Student: The target is a DUF460 domain-containing protein from unclassified Candidatus Nanohaloarchaea: MNEKPLIIGIDPGNTSAVAALNLNGETEFLISRKEFSHHEIIRIIVENGYPLVIAADREEIPSTVNKIASSLGAKKFTPENDLSRRRKDKLGKGDNSHEKDAYASALHAYKSLSKQIRKINSRAETDSEKLDVARKHLLKT

The starting nanobody is: QVQLQESGGGLVQAGGSLRLSCAASGSNLSGASMGWYRQAPGKQREFVAISRASIGIVAGSVKGRFTISRDNAKNTVYLQMNSLEPEDTAVYYCNVYIGGGEYWGQGTQVTVSA

Tutor: All structures and binding outcomes here are computed, and none are measured.

Student: Numbering sequentially along each chain, what do the binder substitutions S33L and I55Y do?

Tutor: Together they are expected to enhance affinity. In CDR1, Ser33 only grazes the target's Glu47, whereas Leu33 rests against it. In CDR2, Tyr55 keeps the contacts Ile55 makes with the target's Glu3 and Tyr50. Larger side chains may cover more surface, but neither can be credited alone. This variant becomes the parent sequence.

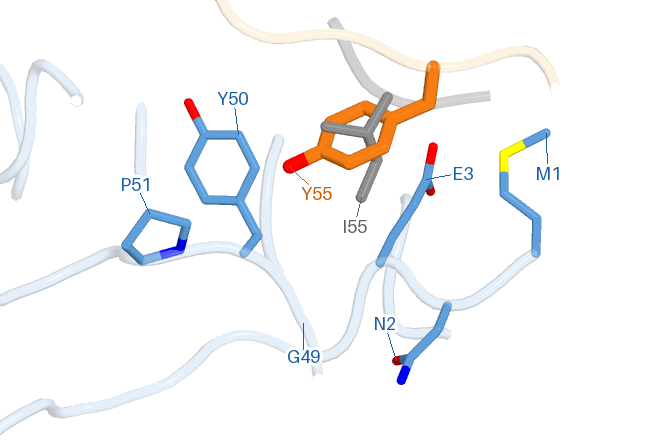
I55Y near Glu3 and Tyr50, with the old side chain gray, the new one orange and target residues blue. Dashes in these pictures mark polar contacts in a single prediction; a bond that most other predictions lack is treated as absent in the text.

Student: What about I50F in CDR2?

Tutor: Computed binding goes down, so Ile50 stays. It lies against the target's Val46, and Phe50 reaches Ile42 as well. Elsewhere, binder Ile57 gains contact with Val46, and binder Gly60 forms a backbone hydrogen bond with Ser71. These gains don't explain the loss, though the ring may be an awkward fit.

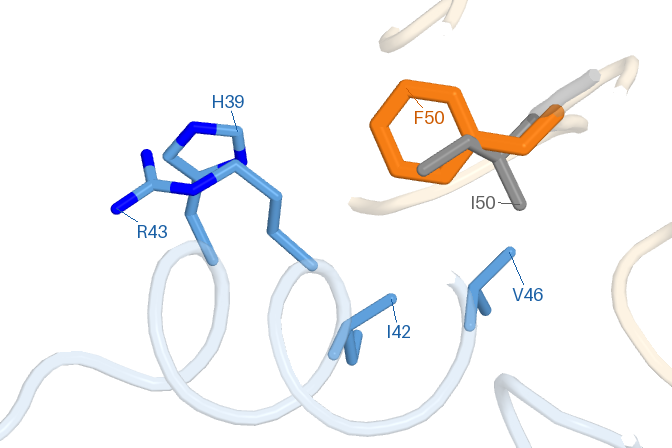
I50F beside the target's Ile42 and Val46.

Student: And L33F, I50Q and R52L together?

Tutor: They are predicted to destabilize the complex severely, and are dropped. In the parent sequence, Leu33 meets the target's Glu47 and Ile50 meets Val46, while CDR2's Arg52 touches Val46 and hydrogen-bonds to the Glu47 backbone. The variant has no reliable placement, so its contacts are unknown. Leucine's side chain cannot make that bond and glutamine is a polar partner for valine, but any of the three could be responsible.

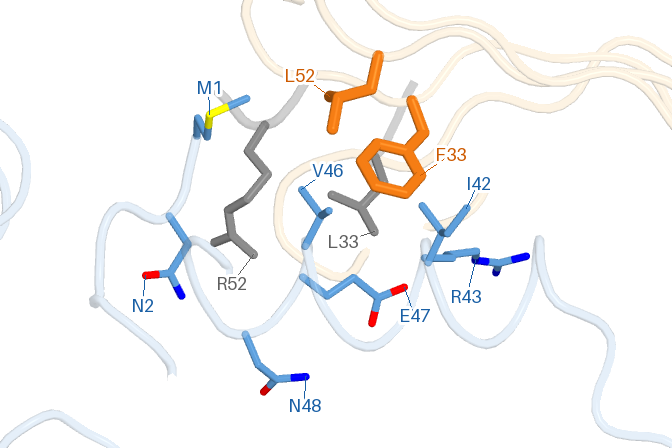
L33F and R52L near the target's Arg43, Val46 and Glu47.

Student: How does Y55E with I57N fare?

Tutor: It is predicted to bind far more weakly and is set aside. Tyr55 normally contacts the target's Glu3 and Tyr50, and Ile57, also in CDR2, nestles against Tyr50, Pro51 and Leu72. No trustworthy arrangement emerges for the variant. Plausibly, glutamate is repelled by Glu3, or asparagine is too polar for that hydrophobic patch.

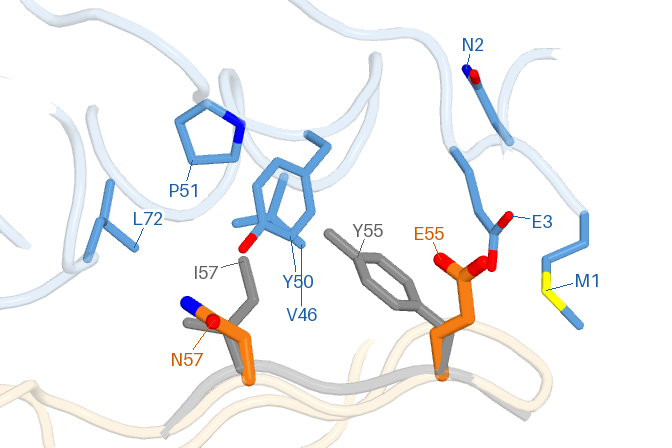
Y55E and I57N, overlaid on the earlier design's pose, near Glu3, Tyr50, Pro51 and Leu72.

Student: What happens with R52D, S54L and I57W, all in CDR2?

Tutor: The combination is computed to be highly unfavorable, so the parent sequence stands. Arg52's contacts with the target's Val46 and Glu47, Ser54's with Met1 and Ile57's with the hydrophobic patch give way to an uncertain binding mode. Aspartate would bring negative charge near Glu47, and tryptophan may crowd the patch, but the effects can't be separated.

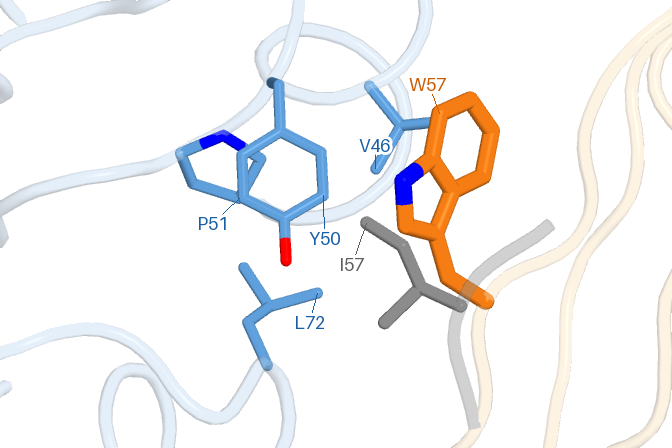
I57W, overlaid on the earlier design's pose, beside Tyr50, Pro51 and Leu72.

Student: And L33N, R52M and E102Y?

Tutor: These are expected to reduce affinity sharply and are not kept. They replace Leu33 and Arg52, both against the target's Glu47, and CDR3's Glu102, which hydrogen-bonds to His39. The variant can't be positioned with confidence. Disturbing both ends of this target helix may be too much, though no single cause is isolated.

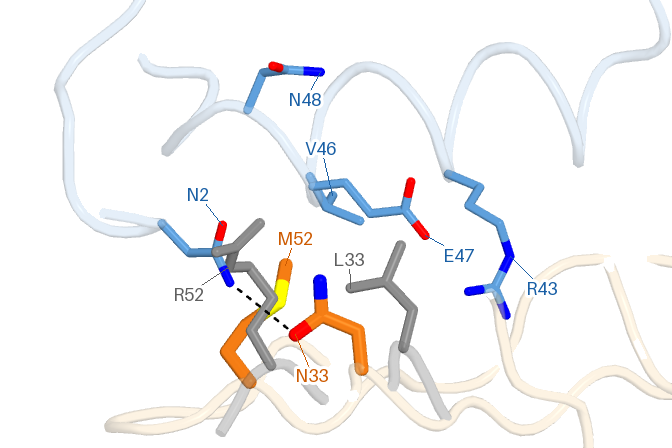
R52M and L33N near the target's Val46 and Glu47.

Student: What does A59N do in CDR2?

Tutor: Computed binding goes up substantially. Ala59 hardly reaches the target's Ser71, while Asn59 lies against it and forms a hydrogen bond. The longer, polar amide seems well matched to serine. This is the new parent sequence.

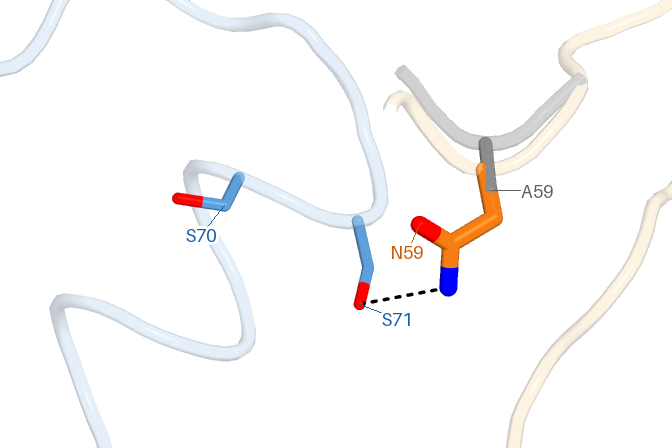
A59N beside the target's Ser70 and Ser71.

Student: How about A53L, Y97F and E102D?

Tutor: The variant is predicted to bind more tightly, and all three carry forward. CDR2's Leu53 brushes the target's Met1, where Ala53 has no lasting contact. In CDR3, Phe97 keeps Tyr97's contact with Arg43 but loses Glu47. Glu102, which in this parent sequence forms a salt bridge with Arg43, becomes an aspartate hydrogen-bonded to His39. Binder Arg52 also loses contact with Asn2. These exchanges don't clearly account for the gain.

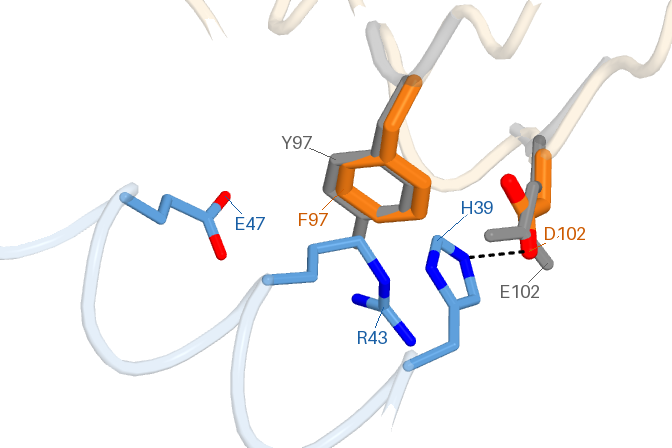
Y97F and E102D near the target's His39, Arg43 and Glu47.

Student: What about I57V?

Tutor: It is predicted to destabilize the complex, so Ile57 remains. Valine still touches the target's Tyr50 and Leu72 but no longer reaches Pro51. Being one carbon smaller, it probably fills the patch less completely.

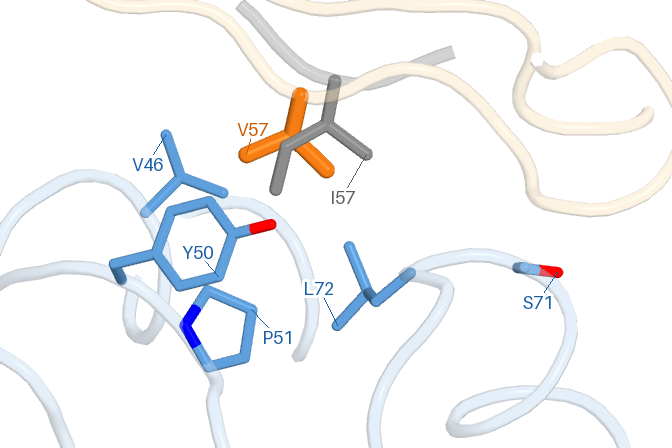
I57V beside the target's Tyr50, Pro51 and Leu72.

Student: And L53G, Y55I and N59A?

Tutor: That set is computed to be unfavorable and is discarded. Gly53 loses the faint contact with the target's Met1. Tyr55 now lies against Met1 and Tyr50 and hydrogen-bonds to the Gly49 backbone, whereas Ile55 meets only Glu3. Ala59 draws back from Ser71, which Asn59 touches, though without the earlier hydrogen bond. Given the result for A59N alone, reversing it probably contributes.

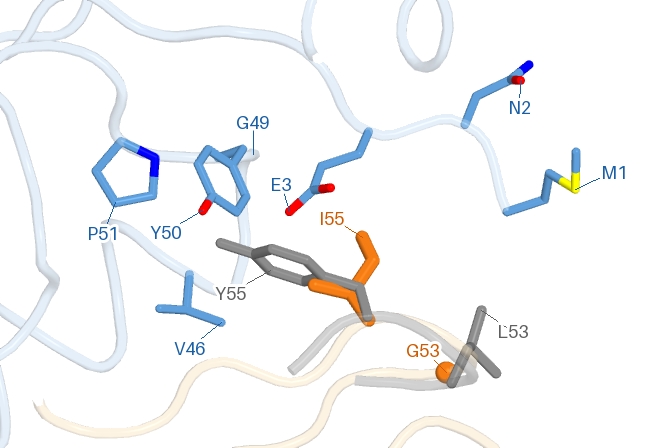
Y55I and L53G near the target's Met1, Glu3, Gly49 and Tyr50.

Student: What comes of L33H?

Tutor: Computed binding falls steeply, so Leu33 is retained. In the parent sequence it spans the target's Arg43, Val46 and Glu47, but histidine touches only Glu47. New contacts from binder Ser54 to Glu3, including a hydrogen bond, and from binder Phe97 to Glu47 don't compensate. Leucine likely suits valine and the carbon stems of the charged residues better than a polar ring does.

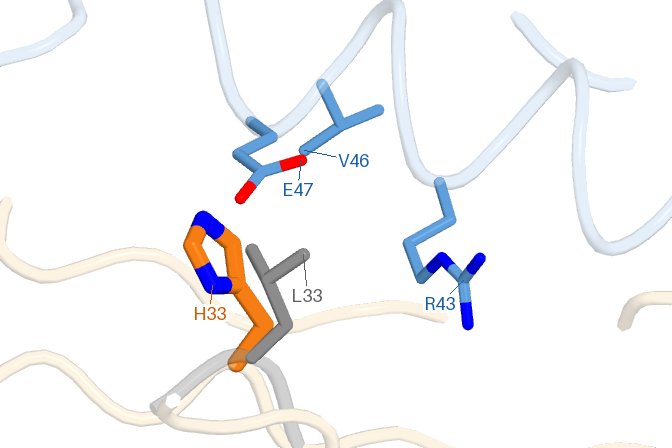
L33H beside the target's Arg43, Val46 and Glu47.

Student: And Y55F?

Tutor: Predicted affinity is essentially unchanged, and the parent sequence keeps Tyr55. Phenylalanine holds on to the target's Tyr50, trades Met1 for Glu3 and lacks the hydrogen bond to Gly49. This suggests the hydroxyl is dispensable while a ring remains.

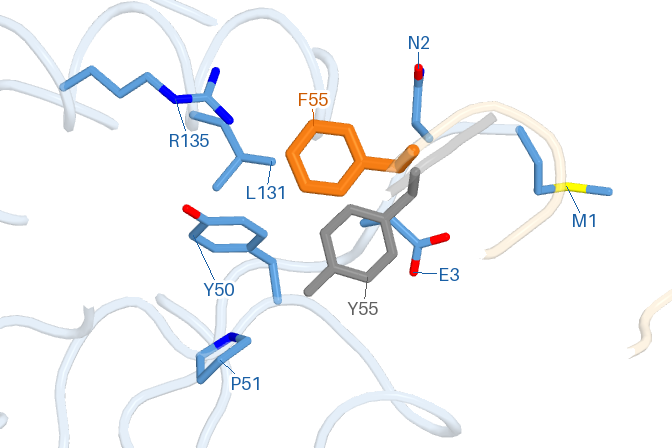
Y55F near the target's Met1, Glu3 and Tyr50.

Student: How does I50N with D102Y turn out?

Tutor: The pair is expected to reduce affinity greatly and is left behind. It replaces Ile50, against the target's Val46, and Asp102, hydrogen-bonded to His39, and yields no dependable model of the complex. Asparagine may be too polar for valine, or tyrosine too bulky by His39.

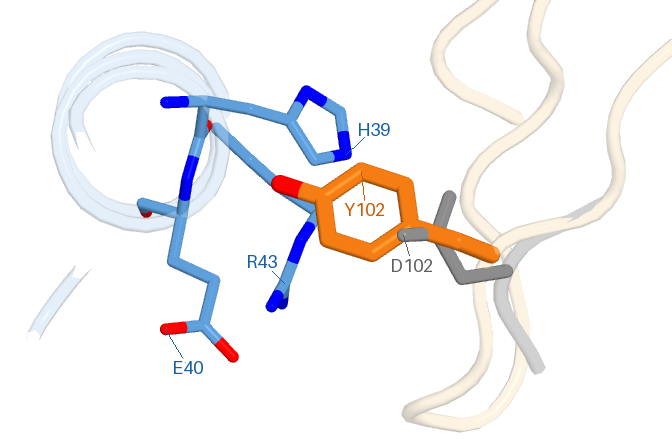
D102Y, overlaid on the earlier design's pose, near His39, Glu40 and Arg43.

Student: What about I57T?

Tutor: It is predicted to bind much more weakly, so Ile57 stays. Threonine loses the target's Tyr50 and Pro51 and only skims Leu72, and a new salt bridge from binder Asp102 to Arg43 doesn't make up for it. Threonine is about valine's size yet fares worse, suggesting that polarity adds to the cost of shrinking.

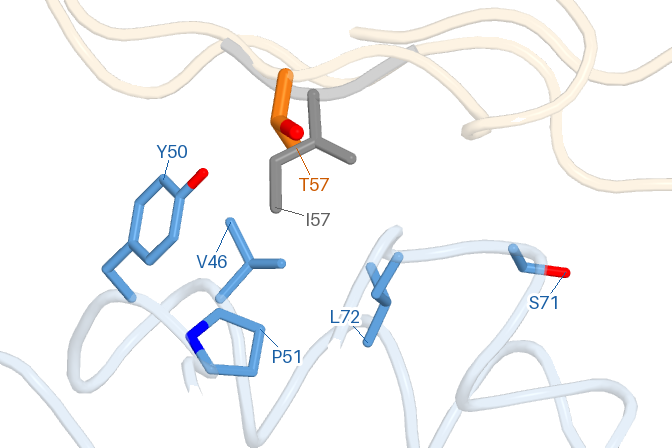
I57T beside the target's Tyr50, Pro51 and Leu72.

Student: And I57V together with I98R?

Tutor: This is computed to be strongly unfavorable and is not adopted. Val57 keeps only the target's Leu72, losing Tyr50 and Pro51. At CDR3 position 98, neither isoleucine nor arginine makes persistent target contact. Since I57V alone costs less, Arg98 appears to add a penalty, perhaps indirectly through loop shape.

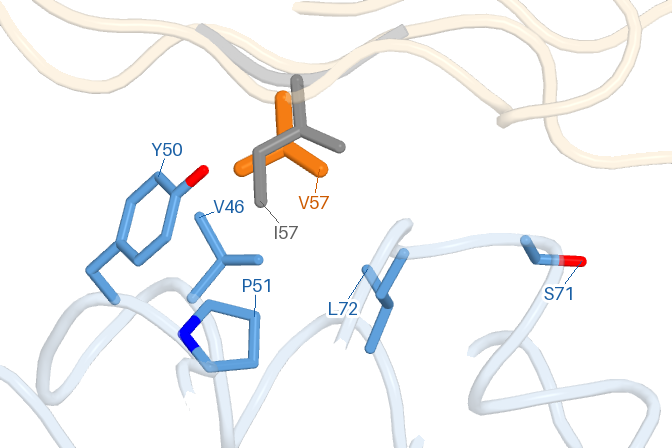
I57V near the target's Tyr50, Pro51 and Leu72.

Student: Which design comes out best overall?

Tutor: The one carrying S33L, A53L, I55Y, A59N, Y97F and E102D. It is predicted to bind far more tightly than the starting nanobody, with moderate confidence in its interface.

Its sequence is: QVQLQESGGGLVQAGGSLRLSCAASGSNLSGALMGWYRQAPGKQREFVAISRLSYGIVNGSVKGRFTISRDNAKNTVYLQMNSLEPEDTAVYYCNVFIGGGDYWGQGTQVTVSA

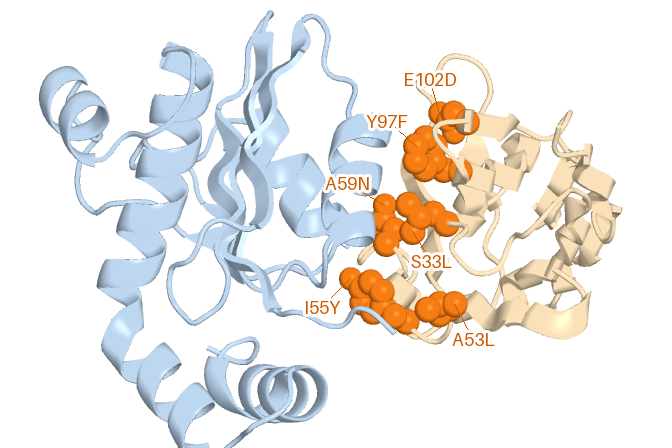
The final complex, with the target pale blue, the binder pale orange and side chains that differ from the start as orange spheres.

Student: So what does this target want from a binder?

Tutor: The predictions favor aliphatic side chains of the right size: Leu33 across the target's Arg43, Val46 and Glu47, Ile50 against Val46, and Ile57 against Tyr50, Pro51 and Leu72. They also favor polar Asn59 beside Ser71, and either tyrosine or phenylalanine serves at binder position 55 beside Tyr50.

Binder Arg52 against the target's Glu47, Phe97 against Arg43 and Asp102 at His39 belong to the best design, though none is varied alone. The unchanged framework takes part too, with Tyr37 and Trp104 at His39, and Phe47 against Ile42, Ser71 and Leu72.

The predictions argue against histidine at binder position 33, phenylalanine at 50, smaller or polar residues at 57 and probably arginine at 98. Replacing Arg52, making position 50 polar, and putting glutamate at 55 or tyrosine at 102 also look risky, but only on the evidence of combined substitutions.